A methionine on a helix of the target, an archaeal Mrr domain-containing type IV restriction endonuclease, sat at the centre of the site, flanked by leucines and lysines. The starting design, a 69-residue minibinder, laid two helices across it.

Target: MTRRIKFTDYIRRIAEANPKLAEKLYKVYKEAIDKLSFKALHKLLDLILENVKAFGTWQNAGRARAYLFEEFMVKLLSKHLKGYRILHGERVEIENGYKMEFDIVVKRDSKIIAFIECKVDMDAARLKTSALSLMLAKSAYPSSKTLIVYLNSNVDEKLLNIVGRNVDGIIRLNEKNLKRIEGKILH

Starting design: DRRRRLKLFRFVIKLFKFLFFEFDDDDPELVAEVFELVRKVLFSDDVNAEEVAEEFEAVVRKHRRKRRQ

All structures and binding changes here were computed, and none was checked by measurement.

The first variant was F9I+F35E. The binder's Phe9 had rested on the target's Tyr98 and Leu136, and its Phe35 against Lys128, Ala131, Met135, Val163 and Asn166. Predicted binding suffered badly. No reliable pose emerged, perhaps because a carboxylate was costly to bury in the largely nonpolar pocket around Phe35.

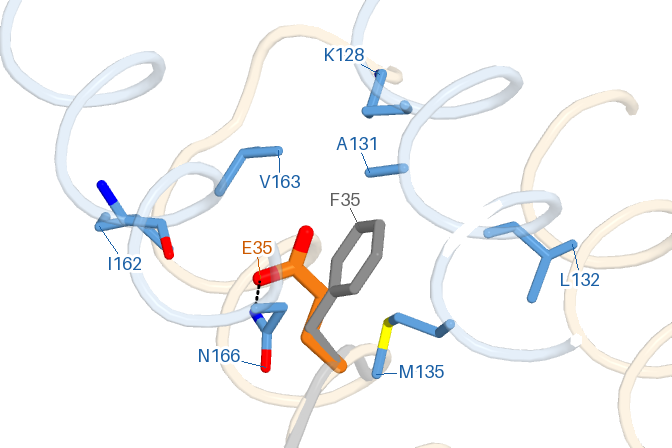
F35E near the target's Ala131, Met135 and Val163, with the old side chain gray, the new one orange and target residues blue. Here and below, any dashes link polar atoms that lie close in one sampled model; the text follows the consensus of the predictions, so the two can differ.

In K7R+F20L+V38I+R39S, Lys7 had lacked a lasting contact, Phe20 had grazed Ala125 and Thr129, Val38 had met Leu132 and Met135, and Arg39 had lain on Met135 and hydrogen-bonded to Asn166. The model suggested tighter binding, and this became the baseline. Ile38 kept the same partners, possibly filling the space better, while Ser39 gave up the hydrogen bond. No edit could be credited alone.

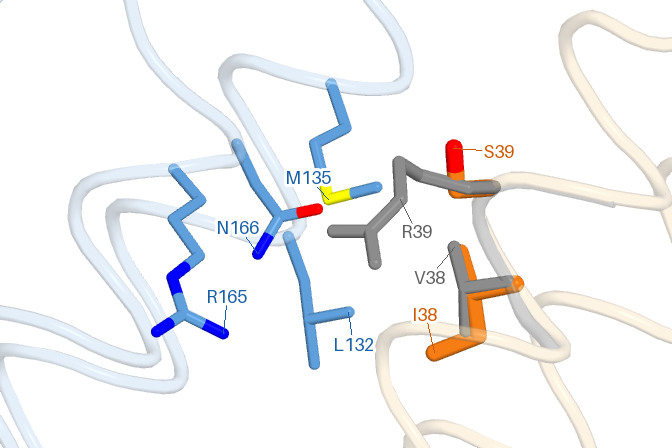
V38I and R39S beside the target's Leu132, Met135 and Asn166.

L20V+F35W+F43Y altered a leucine skimming Thr129, the pocket phenylalanine, and a ring lying on Met135, Lys138 and Ser139. The computed call was a large loss. Val20 lost touch, Trp35 kept the pocket contacts, and Tyr43 added a hydrogen bond to the Met135 backbone. The contacts did not explain so steep a fall.

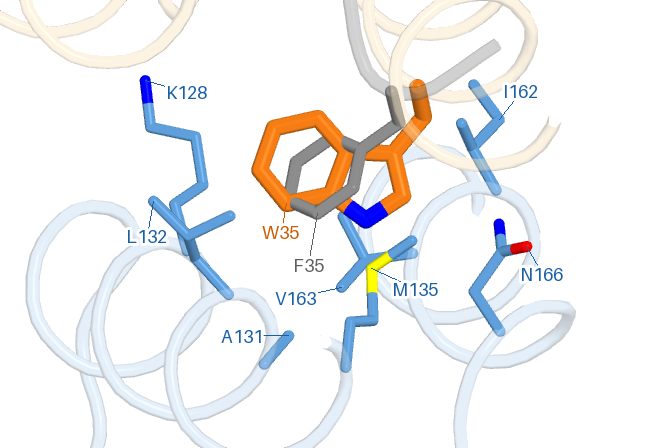
F35W among the target's Lys128, Ala131, Met135 and Val163.

In V12W+F16N+I38V, Val12 had brushed Leu136, Phe16 had covered Thr129 and Leu132, and Ile38 had met Leu132 and Met135. We expected weaker binding than the baseline's. Trp12 settled on Leu136 as Phe9 left it, Val38 kept its partners, and Asn16 disengaged. A polar amide probably suited the surface of Leu132 poorly.

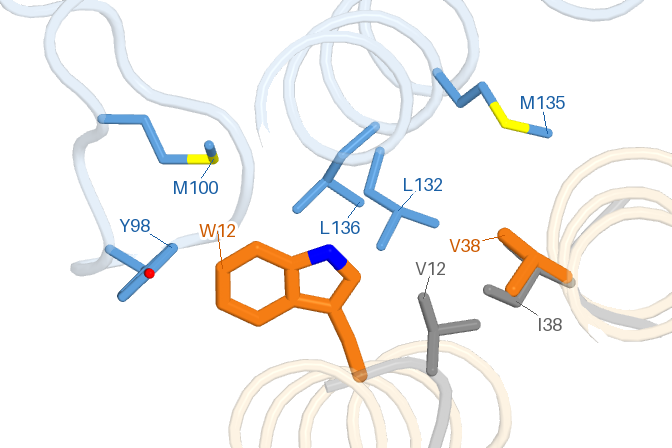
V12W and I38V near the target's Leu132, Met135 and Leu136.

D26M+P28W+F35Y+F43H changed both rings on Met135, along with Asp26, which had formed a salt bridge with Lys128, and Pro28, which had touched Lys158. Predicted affinity dropped sharply. With no dependable pose, the cause stayed uncertain, though both rings had become more polar.

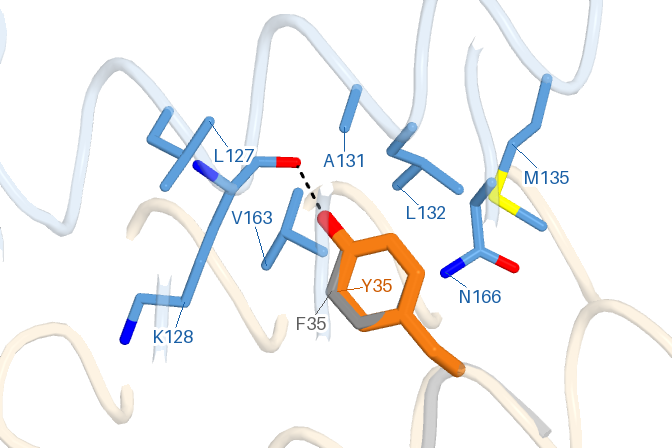
F35Y with the target's Lys128, Met135 and Val163.

F9Y+V12L+F35Y+S39A added hydroxyls to the rings on Tyr98 and in the pocket, and replaced residues at the fringes of Leu136 and Asn166. Modelled binding suffered. Tyr9 traded its nonpolar partners for a hydrogen bond to Glu95, and Tyr35 bonded to the Lys128 backbone. The new bonds may not have repaid the cost of taking hydroxyls out of water.

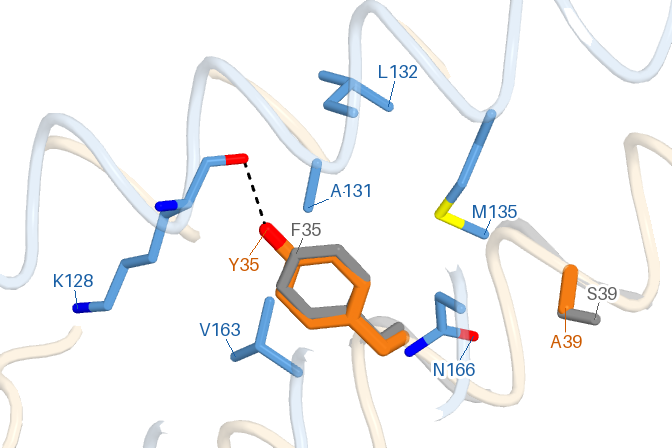
F35Y and S39A beside the target's Lys128, Met135 and Asn166.

L6R+F9L+F16W+F43M replaced a leucine grazing Glu95 and the rings on Tyr98, Leu132 and Lys138. It seemed from the model to bind far less strongly than the baseline. Arg6 stayed marginal, Leu9 shifted to Glu95, Trp16 kept only Leu132, and Met43 merely brushed Lys138. Thinner packing at both ends of the site was a plausible cause.

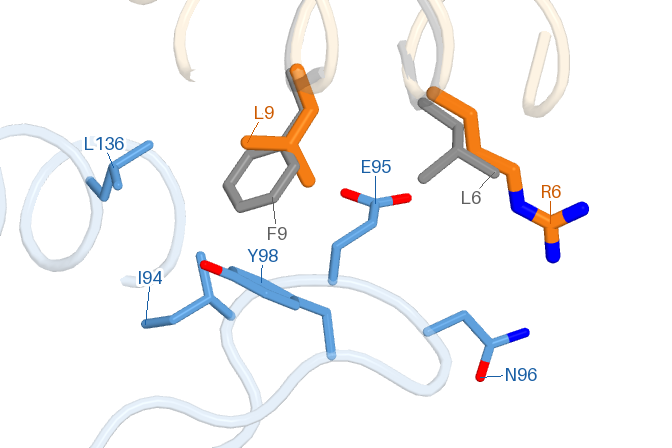
F9L and L6R near the target's Glu95, Tyr98 and Leu136.

In L19D+F43D, Leu19 had leaned on Lys128, and Phe43 on Met135, Lys138 and Ser139. The predicted call was a heavy loss. Neither aspartate held a contact, despite the nearby lysines. Those lysines apparently served here as packing surfaces, through their hydrocarbon stems.

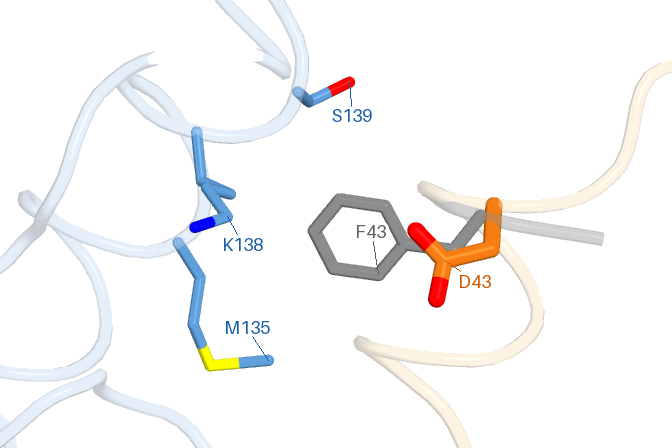
F43D beside the target's Met135, Lys138 and Ser139.

F9Y+F35Y changed only the ring on Tyr98 and Leu136 and the ring in the pocket. We expected binding to fall below the baseline's. The hydrogen bonds to Glu95 and the Lys128 backbone returned, but Tyr9 left Tyr98 and Tyr35 left Ala131. The tyrosine pair was thus unfavorable by itself, perhaps because the hydroxyls drew the rings out of place.

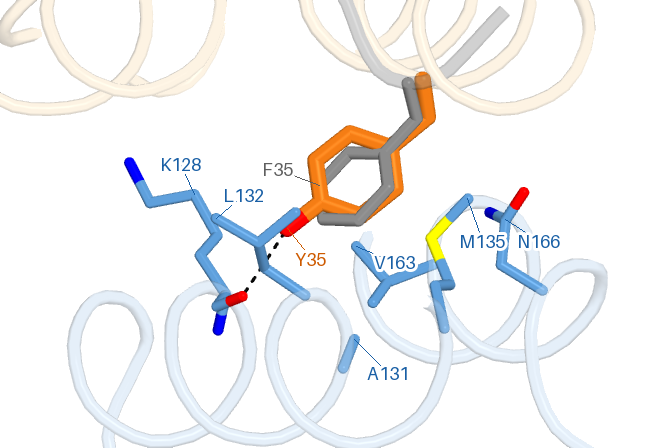
F35Y among the target's Lys128, Ala131 and Met135.

In R5Y+S39W+F43Y, Arg5 had paired with Glu95, Ser39 had skimmed Met135 and Asn166, and Phe43 had covered Met135, Lys138 and Ser139. Computed affinity decreased greatly. Tyr5 touched Glu95 without a salt bridge, Trp39 reached Met135, and Tyr43 swapped packing on Met135 for a bond to its backbone. Lost charge pairing and crowding may both have contributed.

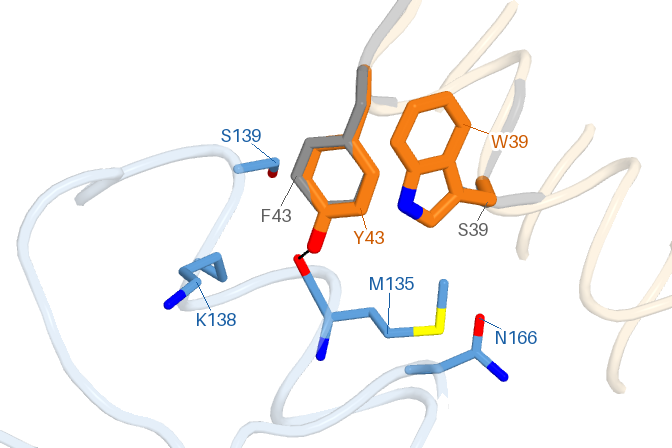
F43Y and S39W near the target's Met135, Lys138 and Asn166.

F9W+F35E again altered the rings on Tyr98 and in the pocket. Predicted binding suffered severely, and the binder found no convincing placement. Since this happened with either isoleucine or tryptophan at position 9, the shared glutamate was the likelier cause.

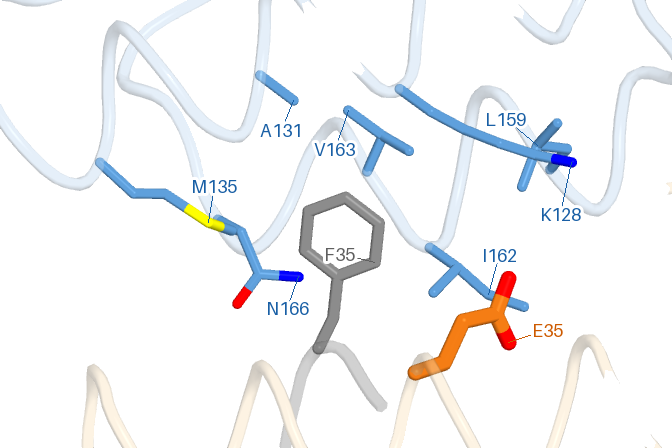
F35E with the target's Ala131, Met135 and Val163.

R5E+F16D+L42Y replaced the partner of Glu95, the ring over Thr129 and Leu132, and a leucine nestled against Met135, Leu136 and Ser139. The model suggested much weaker binding and gave no trustworthy pose. Glu5 could have repelled Glu95, Asp16 put charge by a leucine, and Tyr42 may have been too bulky.

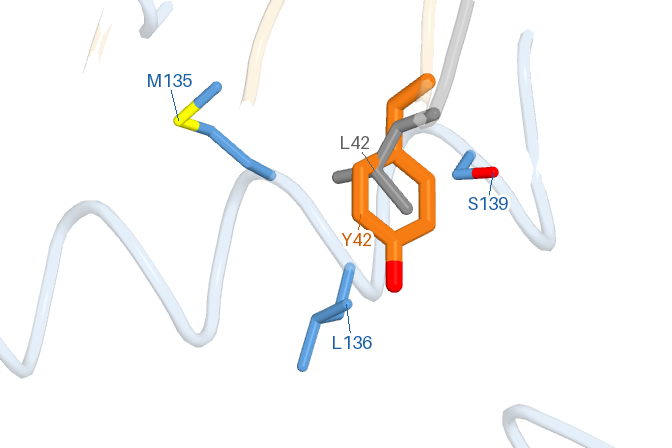
L42Y beside the target's Met135, Leu136 and Ser139.

In F16A+F21N+F23L, Phe16 had lain on Thr129 and Leu132, while the other two rings had no steady partner. The computed call was a gain, making this the baseline. Ala16 still touched Leu132, Asn21 stayed free, the backbones of Leu19 and Leu23 hydrogen-bonded to Lys128, and Leu20 came against it too. Shedding bulk may have let the first helix settle closer.

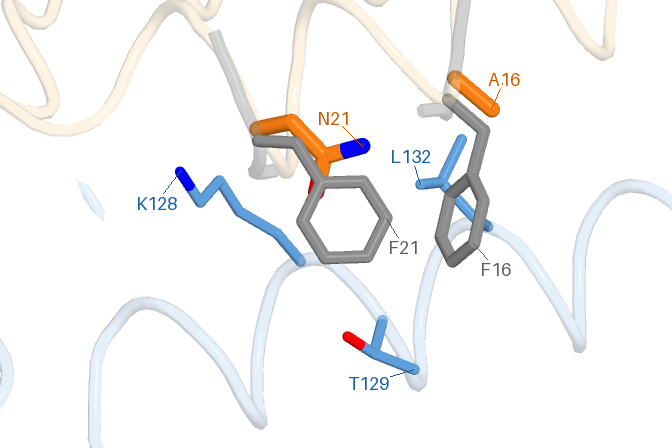
F16A and F21N near the target's Lys128, Thr129 and Leu132.

In F9Y+D26A+V31I+A32L, Phe9 had touched Tyr98, Asp26 Lys128 and Leu159, Val31 Leu159, and Ala32 Ile162. We expected weaker binding than the baseline's. Tyr9 again left Tyr98, Ala26 lost contact, and the enlarged residues found no new partners. Asp25 took over the Lys128 salt bridge, so the displaced ring or the loss of Leu23's backbone bond may have mattered more.

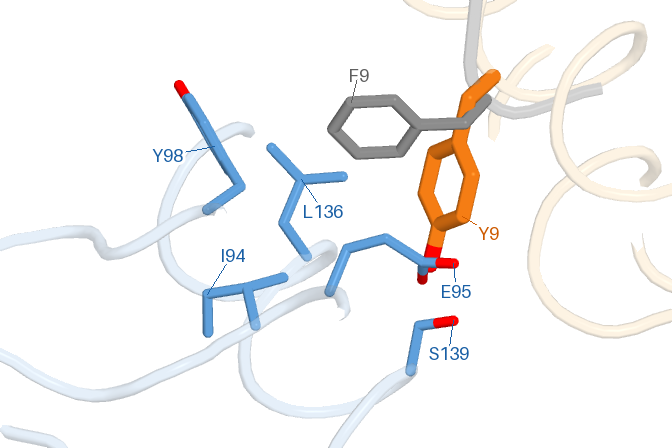
F9Y near the target's Glu95, Tyr98 and Leu136.

F11L+P28F changed a ring with no lasting contact and the proline on Lys158. Predicted affinity increased, and both edits were kept. Phe28 spread over Asp156, Lys158, Leu159 and Ile162, and Asp25 replaced Asp26 as the partner of Lys128. Since Leu11 stayed off the target, the wider nonpolar coverage by Phe28 was the probable reason.

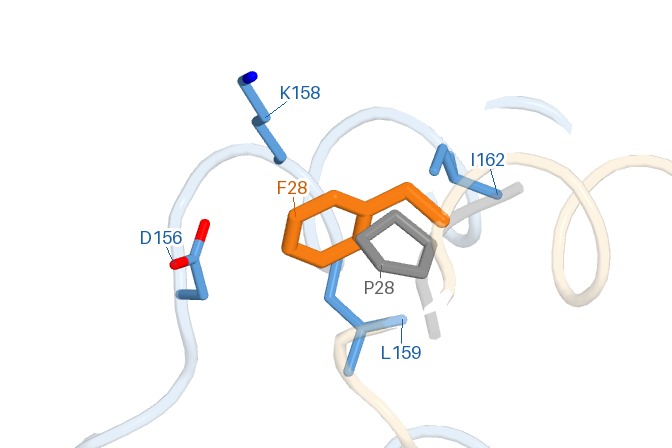
P28F against the target's Asp156, Lys158, Leu159 and Ile162.

F28M+F35W+I38V+S39G altered that new ring, the pocket ring, the isoleucine on Leu132 and Met135, and the serine near Asn166. Modelled binding suffered greatly. Met28 kept its partners, Trp35 exchanged Asn166 for Ile162, and Val38 lost Leu132. The larger ring may have fitted poorly, and glycine may have loosened the helix.

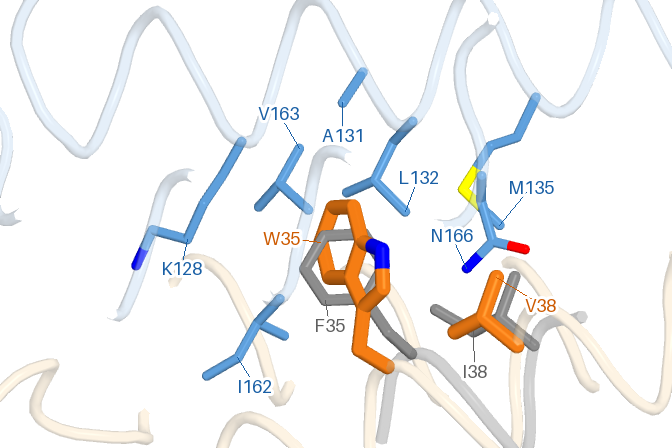
F35W and I38V among the target's Leu132, Met135 and Ile162.

In R5V+L20H+L42R+F43L, Arg5 had paired with Glu95, Leu20 had rested on Lys128 and Leu132, and Leu42 and Phe43 had covered Met135 and Ser139. It seemed from the model to bind far less strongly, and no credible pose formed. Removing a salt bridge while putting polar side chains against nonpolar surface was the likely problem.

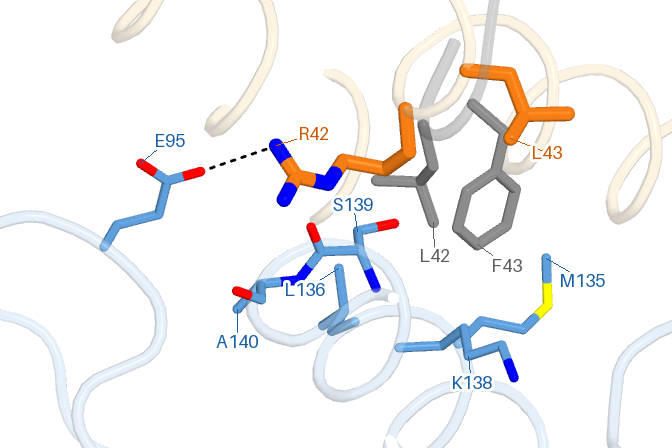
L42R and F43L near the target's Met135, Leu136 and Lys138.

The best design was the F11L+P28F variant, which also carried K7R+F20L+V38I+R39S and F16A+F21N+F23L. Its interface was modelled with confidence, and its predicted binding was far better than the start's.

Final design: DRRRRLRLFRLVIKLAKFLLNELDDDDFELVAEVFELISKVLFSDDVNAEEVAEEFEAVVRKHRRKRRQ

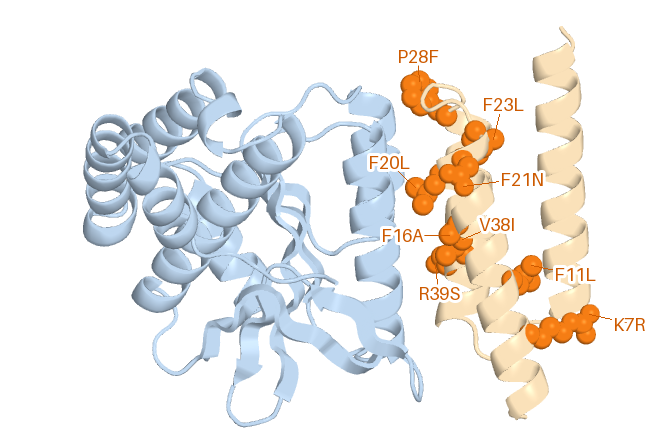
The whole final complex, with the target pale blue, the binder pale orange and side chains that differ from the start as orange spheres.

Overall, the predictions favored nonpolar coverage of the target's Leu132, Met135 and Leu136, carried by the binder's Phe35, Ile38, Leu42 and Phe43. Around that core they favored Phe28 on Leu159 and Ile162, Phe9 on Tyr98, and a small Ala16 with Leu19 and Leu20 near Lys128 and Leu132. Charge fitted at the rim, with Arg5 facing Glu95 and Asp25 facing Lys128.

They disfavored charged or polar side chains at positions 16, 19, 35, 42 and 43, tryptophan at 35, and tyrosine at 9, 35 or 43, even when it added a hydrogen bond. Every variant that replaced Phe9, Phe35 or Phe43 was predicted to bind less well, although edits always came in groups, so each preference remained an inference.